Researcher: The target is a class 2 lysyl-tRNA synthetase from Ectothiorhodospira, or possibly one domain of it.

Target sequence: MDKSRLYRHAKELRQQSTDAENLLWYHLRGRRMWGLKFRRQKVIGPYIVDFVCIEAGLIIEADGGQHADRCLRDSERSAFLEQRGFEVLRFWNHEILLETECVLRQIWEVLDRRG

Starting minibinder: RSPFDELLAGLRESDPEDRWVIRLYRRYRGYKEVFREVVRENPERFAEALEASSPEELLEAAARLDLSPERRRDFESFVELVPPGQFERFLRAD

Here is the predicted structure of the unmutated complex.
């Protein structure tokens, strides 16, 4: 892989992560989900979470790349947040971008259950 | 009518925020469609790479094709977006 392709690859990955976060926020903001208030980039304990609805106790995170190299840290993070009463939903960027309806349905189902 | 088309039907092109969502939705659907088209046009070339579910092998197989720059970019963007092990699910009929 030449240097040009490496730069394009890195730029594309950043664009995909930005696109995925913005797409989720578009659907969560403005009380669009059951009239519930989602907040973006909220501090909870030692962590900054991508999206949270405090009323429903739901955290949603967009994640890029492979989970394998972050498994342990993700477990500690999830355990901390779950002990504080939050359910944590994680979606890969490709799920958000390529399977948006499925992602939104899963969010709706969790909110309905917790509502 | 596909679930994707239902999502789009609720969006209004007169609304600037809906327009960028429509463009975003079209972008990633386009990547998927180019991936499906290129693989279906060249089934023997991609057979091993798909069985291995290897991004590197998919990119190598595509490098031997004479794709337009736009199609090559879209194919590569899809391959880089999707993790190993997931490629065949996007080739199945809806």

Modeller: All structures and binding effects here are computed, not measured.

Researcher: Binder Asp18, in helix 2, hydrogen-bonds to target Tyr26, while Leu59 in helix 4 grazes target Arg5. Does D18R+L59I enhance binding?

Modeller: No, predicted binding falls sharply, and the mutant has no reliable placement on the target. Putting a positive charge near target Arg29 and Arg32 may be responsible, though neither mutation is tested alone.

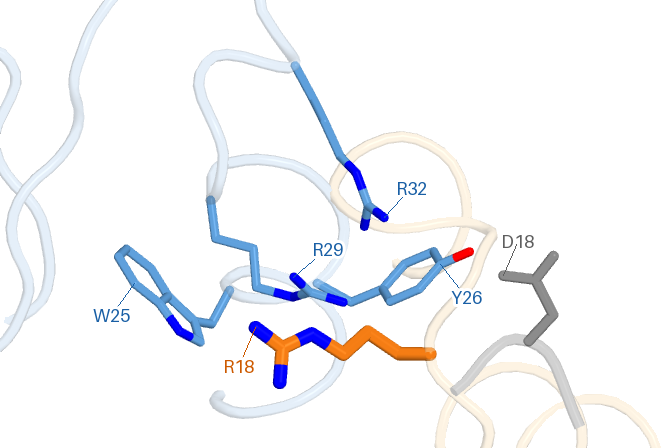
D18R on the parent's pose near target Tyr26, Arg29 and Arg32, with the old side chain gray, the new one orange and target residues blue. In every panel, a dashed line is a polar contact in that particular model; the description keeps to bonds found in a majority of the models.

Researcher: The binder's loop residue Pro83 rests against target His94. Is the interaction likely to be reinforced by P83A?

Modeller: Yes, likely reinforced, and this becomes the parent sequence. Ala83 contacts target Trp92 and hydrogen-bonds to His94 through its backbone. Elsewhere, binder Ser77 gains a hydrogen bond to target Glu12. Removing proline's ring frees a backbone NH and relaxes the loop, which may improve the fit.

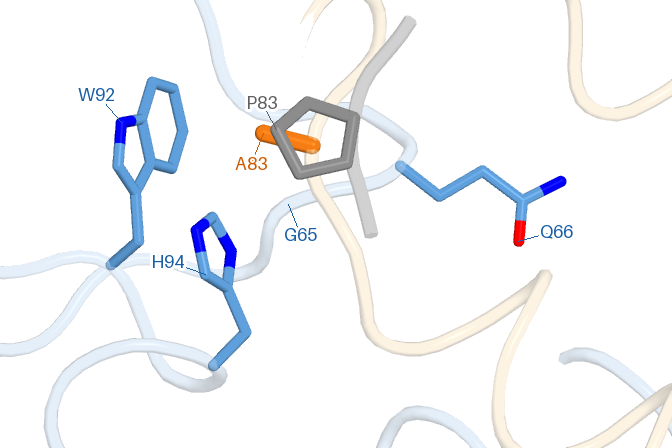
P83A beside target Trp92 and His94.

Researcher: Pro3, in the binder's first helix, touches target Glu101. Is P3L predicted to be the better binder?

Modeller: No, predicted comparable, so Pro3 stays. Leucine touches the same glutamate, and binder Phe4 joins it. A larger hydrocarbon probably gains little against this charged residue.

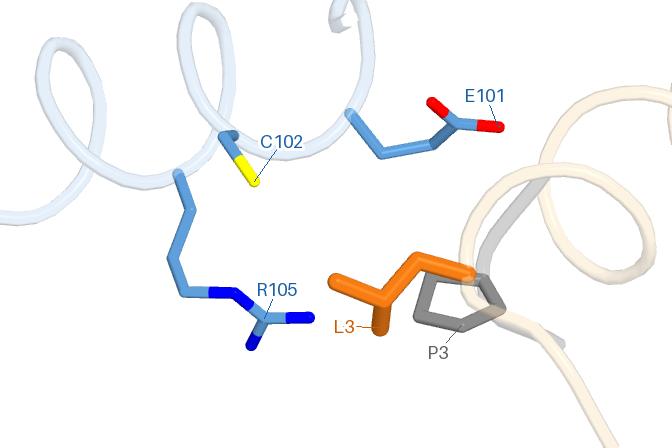
P3L near target Glu101, Cys102 and Arg105.

Researcher: Binder Leu7 contacts target Thr100 and Glu101. Tyr28, in helix 2, lies against target Gln16, Asp19 and Leu97 and hydrogen-bonds to Asp19. Is L7N+Y28F worth pursuing?

Modeller: No, it is predicted to bind far worse. Asn7 makes no lasting contact, and Phe28 keeps Gln16 and Leu97 but, lacking the hydroxyl, loses Asp19. Either the lost packing or the lost hydrogen bond could explain it.

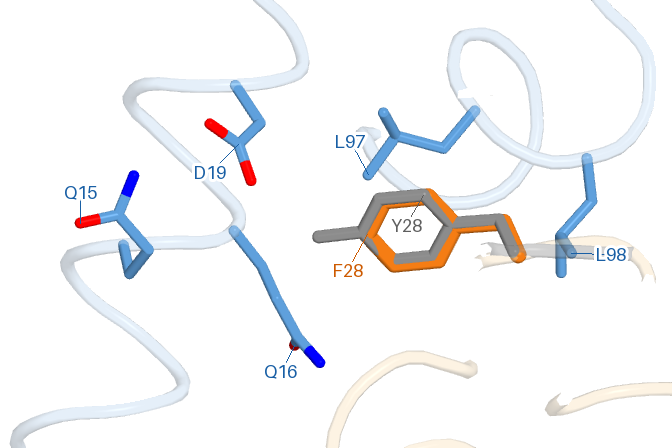
Y28F beside target Gln16, Asp19 and Leu97.

Researcher: Binder Glu80, in helix 5, touches and hydrogen-bonds to target His9, close to the like-charged target Glu12. Tell me whether E80S binds better or worse than the parent sequence.

Modeller: Neither; predicted binding is about equal, and the parent sequence stands. Serine keeps the hydrogen bond and removes the repulsion, but no longer packs against His9. Those effects may cancel.

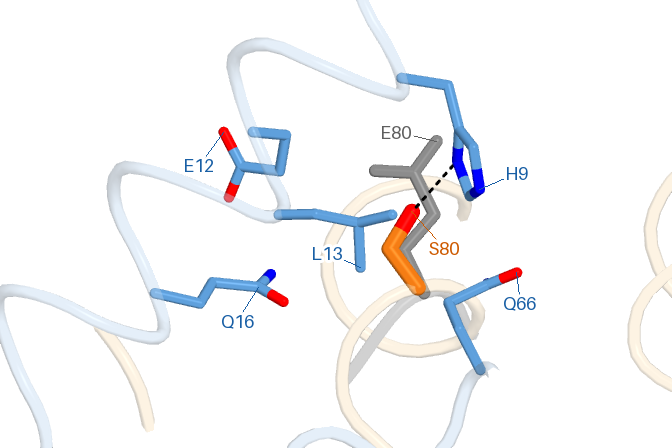
E80S near target His9 and Glu12.

Researcher: Binder Ser77 hydrogen-bonds to target Glu12 and, through its backbone, Gln16. Ala83 meets target Trp92 and His94, and Phe90 in helix 6 covers target His94 and Leu98. Does S77H+A83Y+F90S enhance binding?

Modeller: No, it greatly reduces predicted binding. His77 preserves the hydrogen bonds, but Tyr83 only brushes target Gln66, and Ser90 has no stable partner. I suspect too much bulk at 83 or too little at 90.

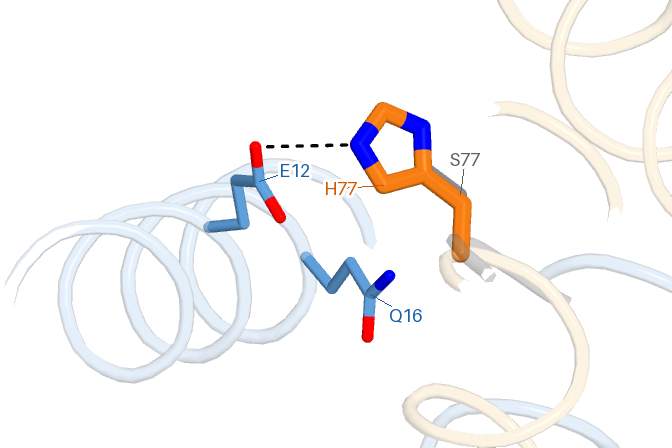
S77H beside target Glu12 and Gln16.

Researcher: Take binder Ser77 alone, with those bonds to target Glu12 and Gln16. Is S77R likely to reinforce the interaction?

Modeller: No, likely left as is, so serine stays. Arginine forms a salt bridge with Glu12 and keeps the backbone bond. Ordering a long, charged side chain and stripping its water may cost what the bridge earns.

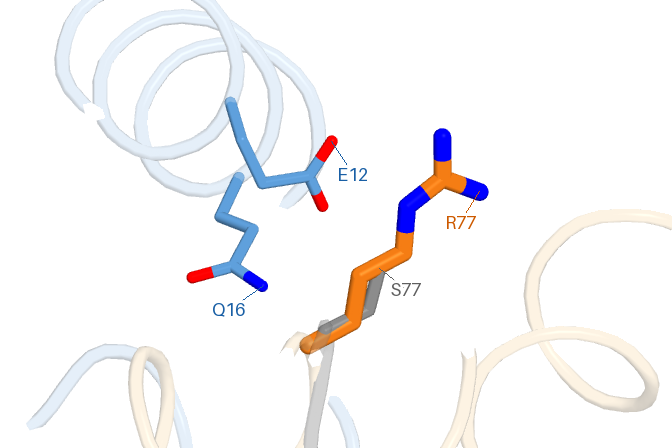
S77R beside target Glu12 and Gln16.

Researcher: The binder's Arg29, in helix 2, only skims target Leu98. Is R29I predicted to be the better binder?

Modeller: No, predicted comparable, and it isn't kept. Isoleucine also only skims Leu98, so it probably buries little extra surface.

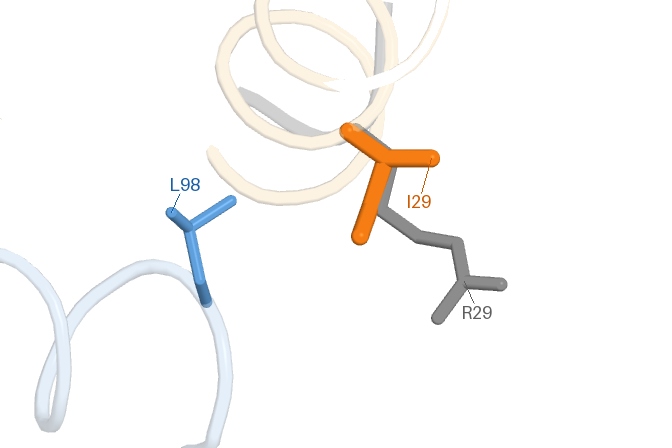
R29I near target Leu98.

Researcher: Binder Glu17, also in helix 2, leans on target Tyr26 and forms a salt bridge with the target's Arg29. Is E17Q worth pursuing?

Modeller: Not for binding; the prediction is about unchanged. Gln17 keeps Tyr26 but loses the bridge. That pairing may be worth little, or a new one between binder Glu76 and target Arg5 may compensate.

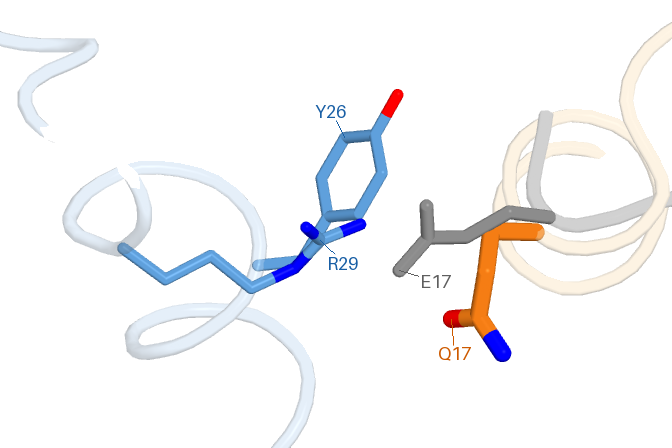
E17Q beside target Tyr26 and Arg29.

Researcher: Binder Leu24, in helix 2, contacts target Asp19, Leu23 and Leu97, while Phe90 covers target His94 and Leu98. Tell me whether L24V+F90Y binds better or worse than the parent sequence.

Modeller: Better, by prediction, and both mutations carry forward. Val24 retains only Asp19. Tyr90 keeps the ring's packing, extends it to target Glu99 and hydrogen-bonds to His94 and Glu99. Binder Arg89 also gains a salt bridge with target Glu95. A hydroxyl plausibly suits the polar rim around Leu98, though valine's share is unknown.

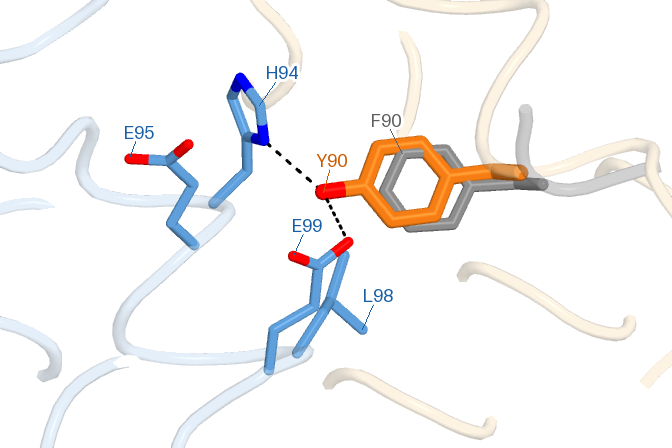
F90Y among target His94, Glu95, Leu98 and Glu99.

Researcher: Binder Pro3 touches target Glu101, Glu17 engages target Tyr26 and Arg29, and Glu80 bonds to target His9 near Glu12. Does P3S+E17D+E80L enhance binding?

Modeller: Yes, it enhances predicted binding and becomes the parent sequence. Ser3 hardly reaches Glu101, and Asp17 keeps the glutamate's partners. Leu80 settles against His9 and Glu12, while binder Glu76 picks up a hydrogen bond to His9. Unlike serine, leucine removes the repulsion while still covering this surface. That could explain the gain, but the mutations aren't separated.

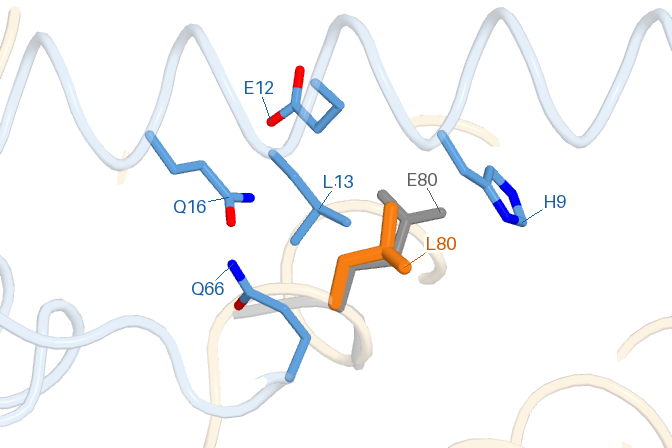
E80L near target His9, Glu12 and Leu13.

Researcher: The binder's loop residue Leu11 just brushes target Tyr26. Tyr90 lies across target His94, Leu98 and Glu99, with its hydrogen bonds. Is L11W+Y90H likely to reinforce the interaction?

Modeller: No, likely badly undermined. Trp11 reaches target His27 and His90 keeps tyrosine's partners, yet the binder shifts, with Leu7 leaving target Thr100 and Asp17 leaving target Tyr26. The bulky tryptophan may displace it, but the contacts don't settle the cause.

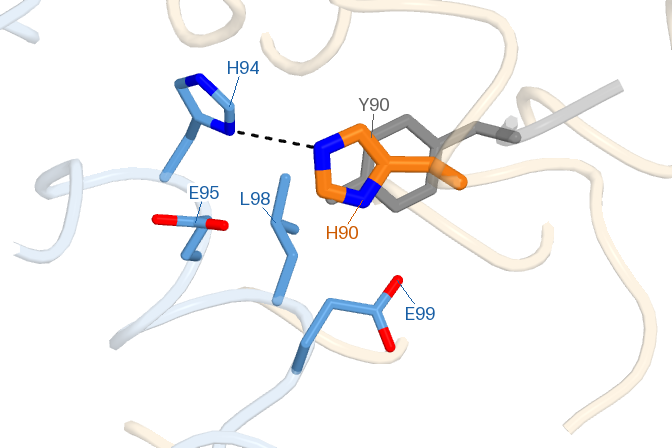
Y90H among target His94, Leu98 and Glu99.

Researcher: Binder Leu80 rests on target His9 and Glu12, and Tyr90 bonds to target His94 and Glu99. Is L80E+Y90F, restoring the starting residues, predicted to be the better binder?

Modeller: No, predicted worse. Glu80 hydrogen-bonds to His9 again but loses the Glu12 packing. Phe90 keeps His94 and Leu98 without the hydrogen bonds, and binder Arg89 lets go of target Glu95. This supports Leu80 and Tyr90 as a pair, without ranking them.

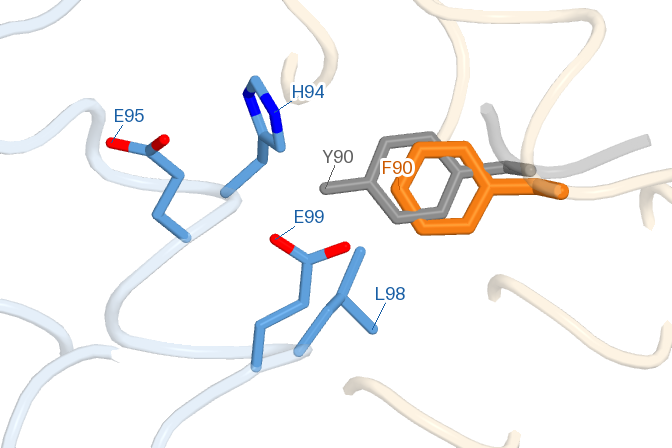
Y90F among target His94, Glu95, Leu98 and Glu99.

Researcher: Binder Arg27, in helix 2, forms a salt bridge with target Asp19. Ala83 meets target Trp92 and His94, and Tyr90 spans target His94, Leu98 and Glu99. Is R27I+A83S+Y90R worth pursuing?

Modeller: No, it is expected to bind far worse, and no trustworthy arrangement emerges. Isoleucine can't pair with Asp19 and arginine lacks tyrosine's ring, but these are only candidate explanations.

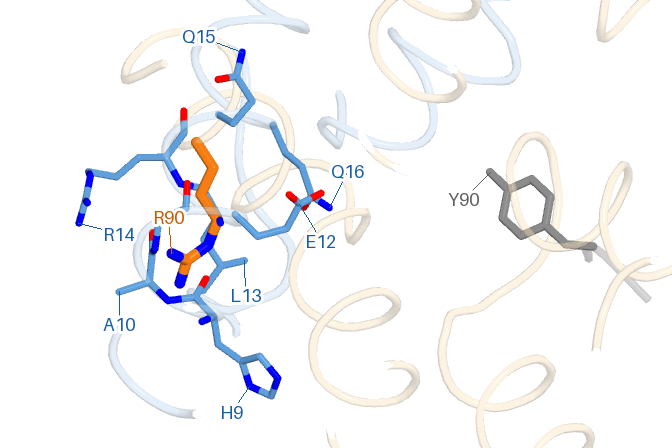
Y90R, with the mutant laid onto the parent's pose and target residues His9 through Gln16 drawn.

Researcher: Binder Asp18 bonds to target Tyr26, and Arg27 pairs with target Asp19. Arg89, in helix 6, touches target His94 and bridges to Glu95 and Glu99. Tell me whether D18E+R27L+R89H binds better or worse than the parent sequence.

Modeller: Much worse, by prediction. The binder moves, Glu18 only grazes target Arg70, and neither Leu27 nor His89 holds a contact. Losing both arginines may unmoor it from the target's acidic residues, although Glu18 could contribute.

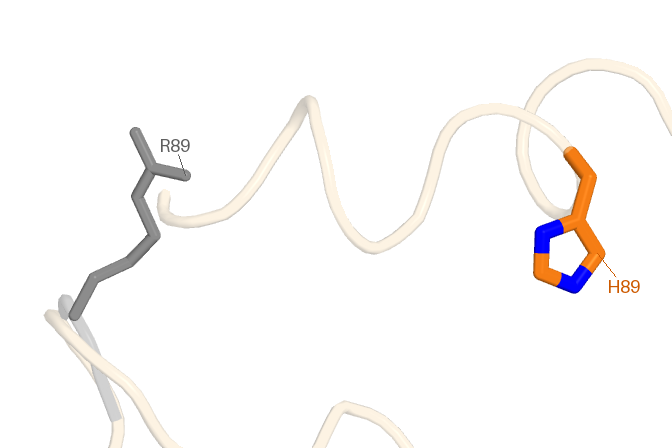
R89H, with the parent laid onto the mutant's pose and no target residue close enough to draw.

Researcher: Binder Glu76, in helix 5, pairs with target Arg8 and hydrogen-bonds to His9, while Arg89 bridges to target Glu95 and Glu99. Does E76Y+R89K enhance binding?

Modeller: No, predicted binding drops steeply, with no dependable binding mode. Tyrosine removes the charge facing Arg8, and lysine may not span the glutamates as arginine's broad tip does. Either could matter.

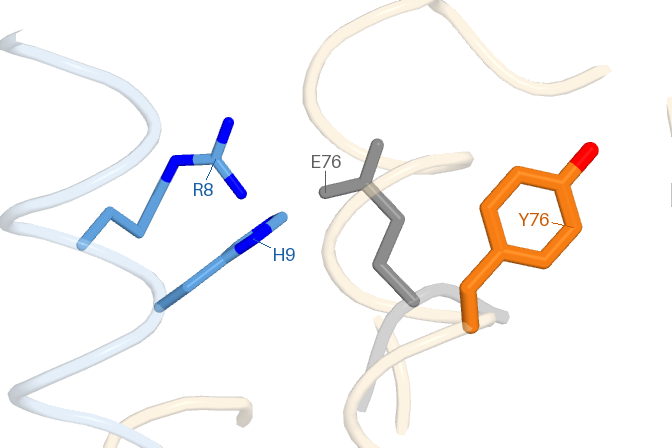
E76Y on the parent's pose near target Arg8 and His9.

Researcher: Which design is best overall?

Modeller: The one carrying P3S+E17D+L24V+E80L+P83A+F90Y. It is predicted to bind far better than the start, with a confidently modelled interface.

Final sequence: RSSFDELLAGLRESDPDDRWVIRVYRRYRGYKEVFREVVRENPERFAEALEASSPEELLEAAARLDLSPERRRDFESFVLLVAPGQFERYLRAD

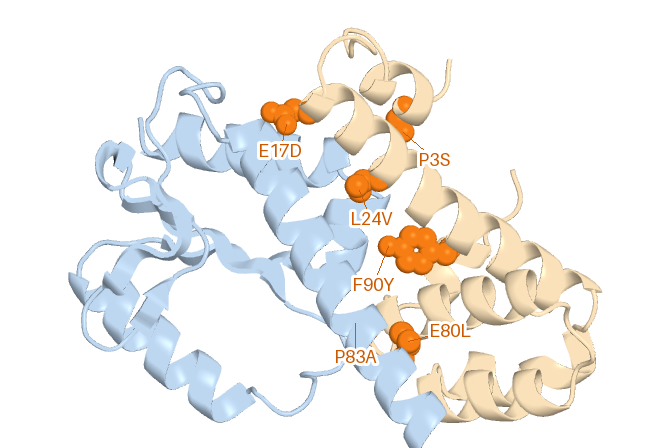
The final complex, with the target pale blue, the binder pale orange and side chains that differ from the start as orange spheres.

Researcher: What does this target want from a binder?

Modeller: Around target Trp92 to Glu99, the predictions favor alanine over proline at binder position 83, the only gain traced to a single mutation. They also favor tyrosine at 90, offering a ring to Leu98 and hydrogen bonds to its polar neighbors, and arginine at 89, facing Glu95 and Glu99. Binder Phe78 and Leu81, never varied, add nonpolar contact with Leu98.

Along the target's first helix, they favor an acid at binder 76 for Arg8 and leucine at 80 over His9 and Glu12. In binder helix 2, they favor keeping Asp18 for target Tyr26, and Arg27 and Tyr28 for target Asp19. Binder positions 3, 17, 29 and 77 tolerate the single mutations tried, although the binder's Arg29 ends up hydrogen-bonding to the backbone of target Leu97 and Leu98.

The predictions argue against removing the partners of target Asp19, replacing binder Leu7 with a polar residue, adding bulk at 11 or 83, or giving up the ring at 90. Those warnings come from combined mutations, so each is tentative.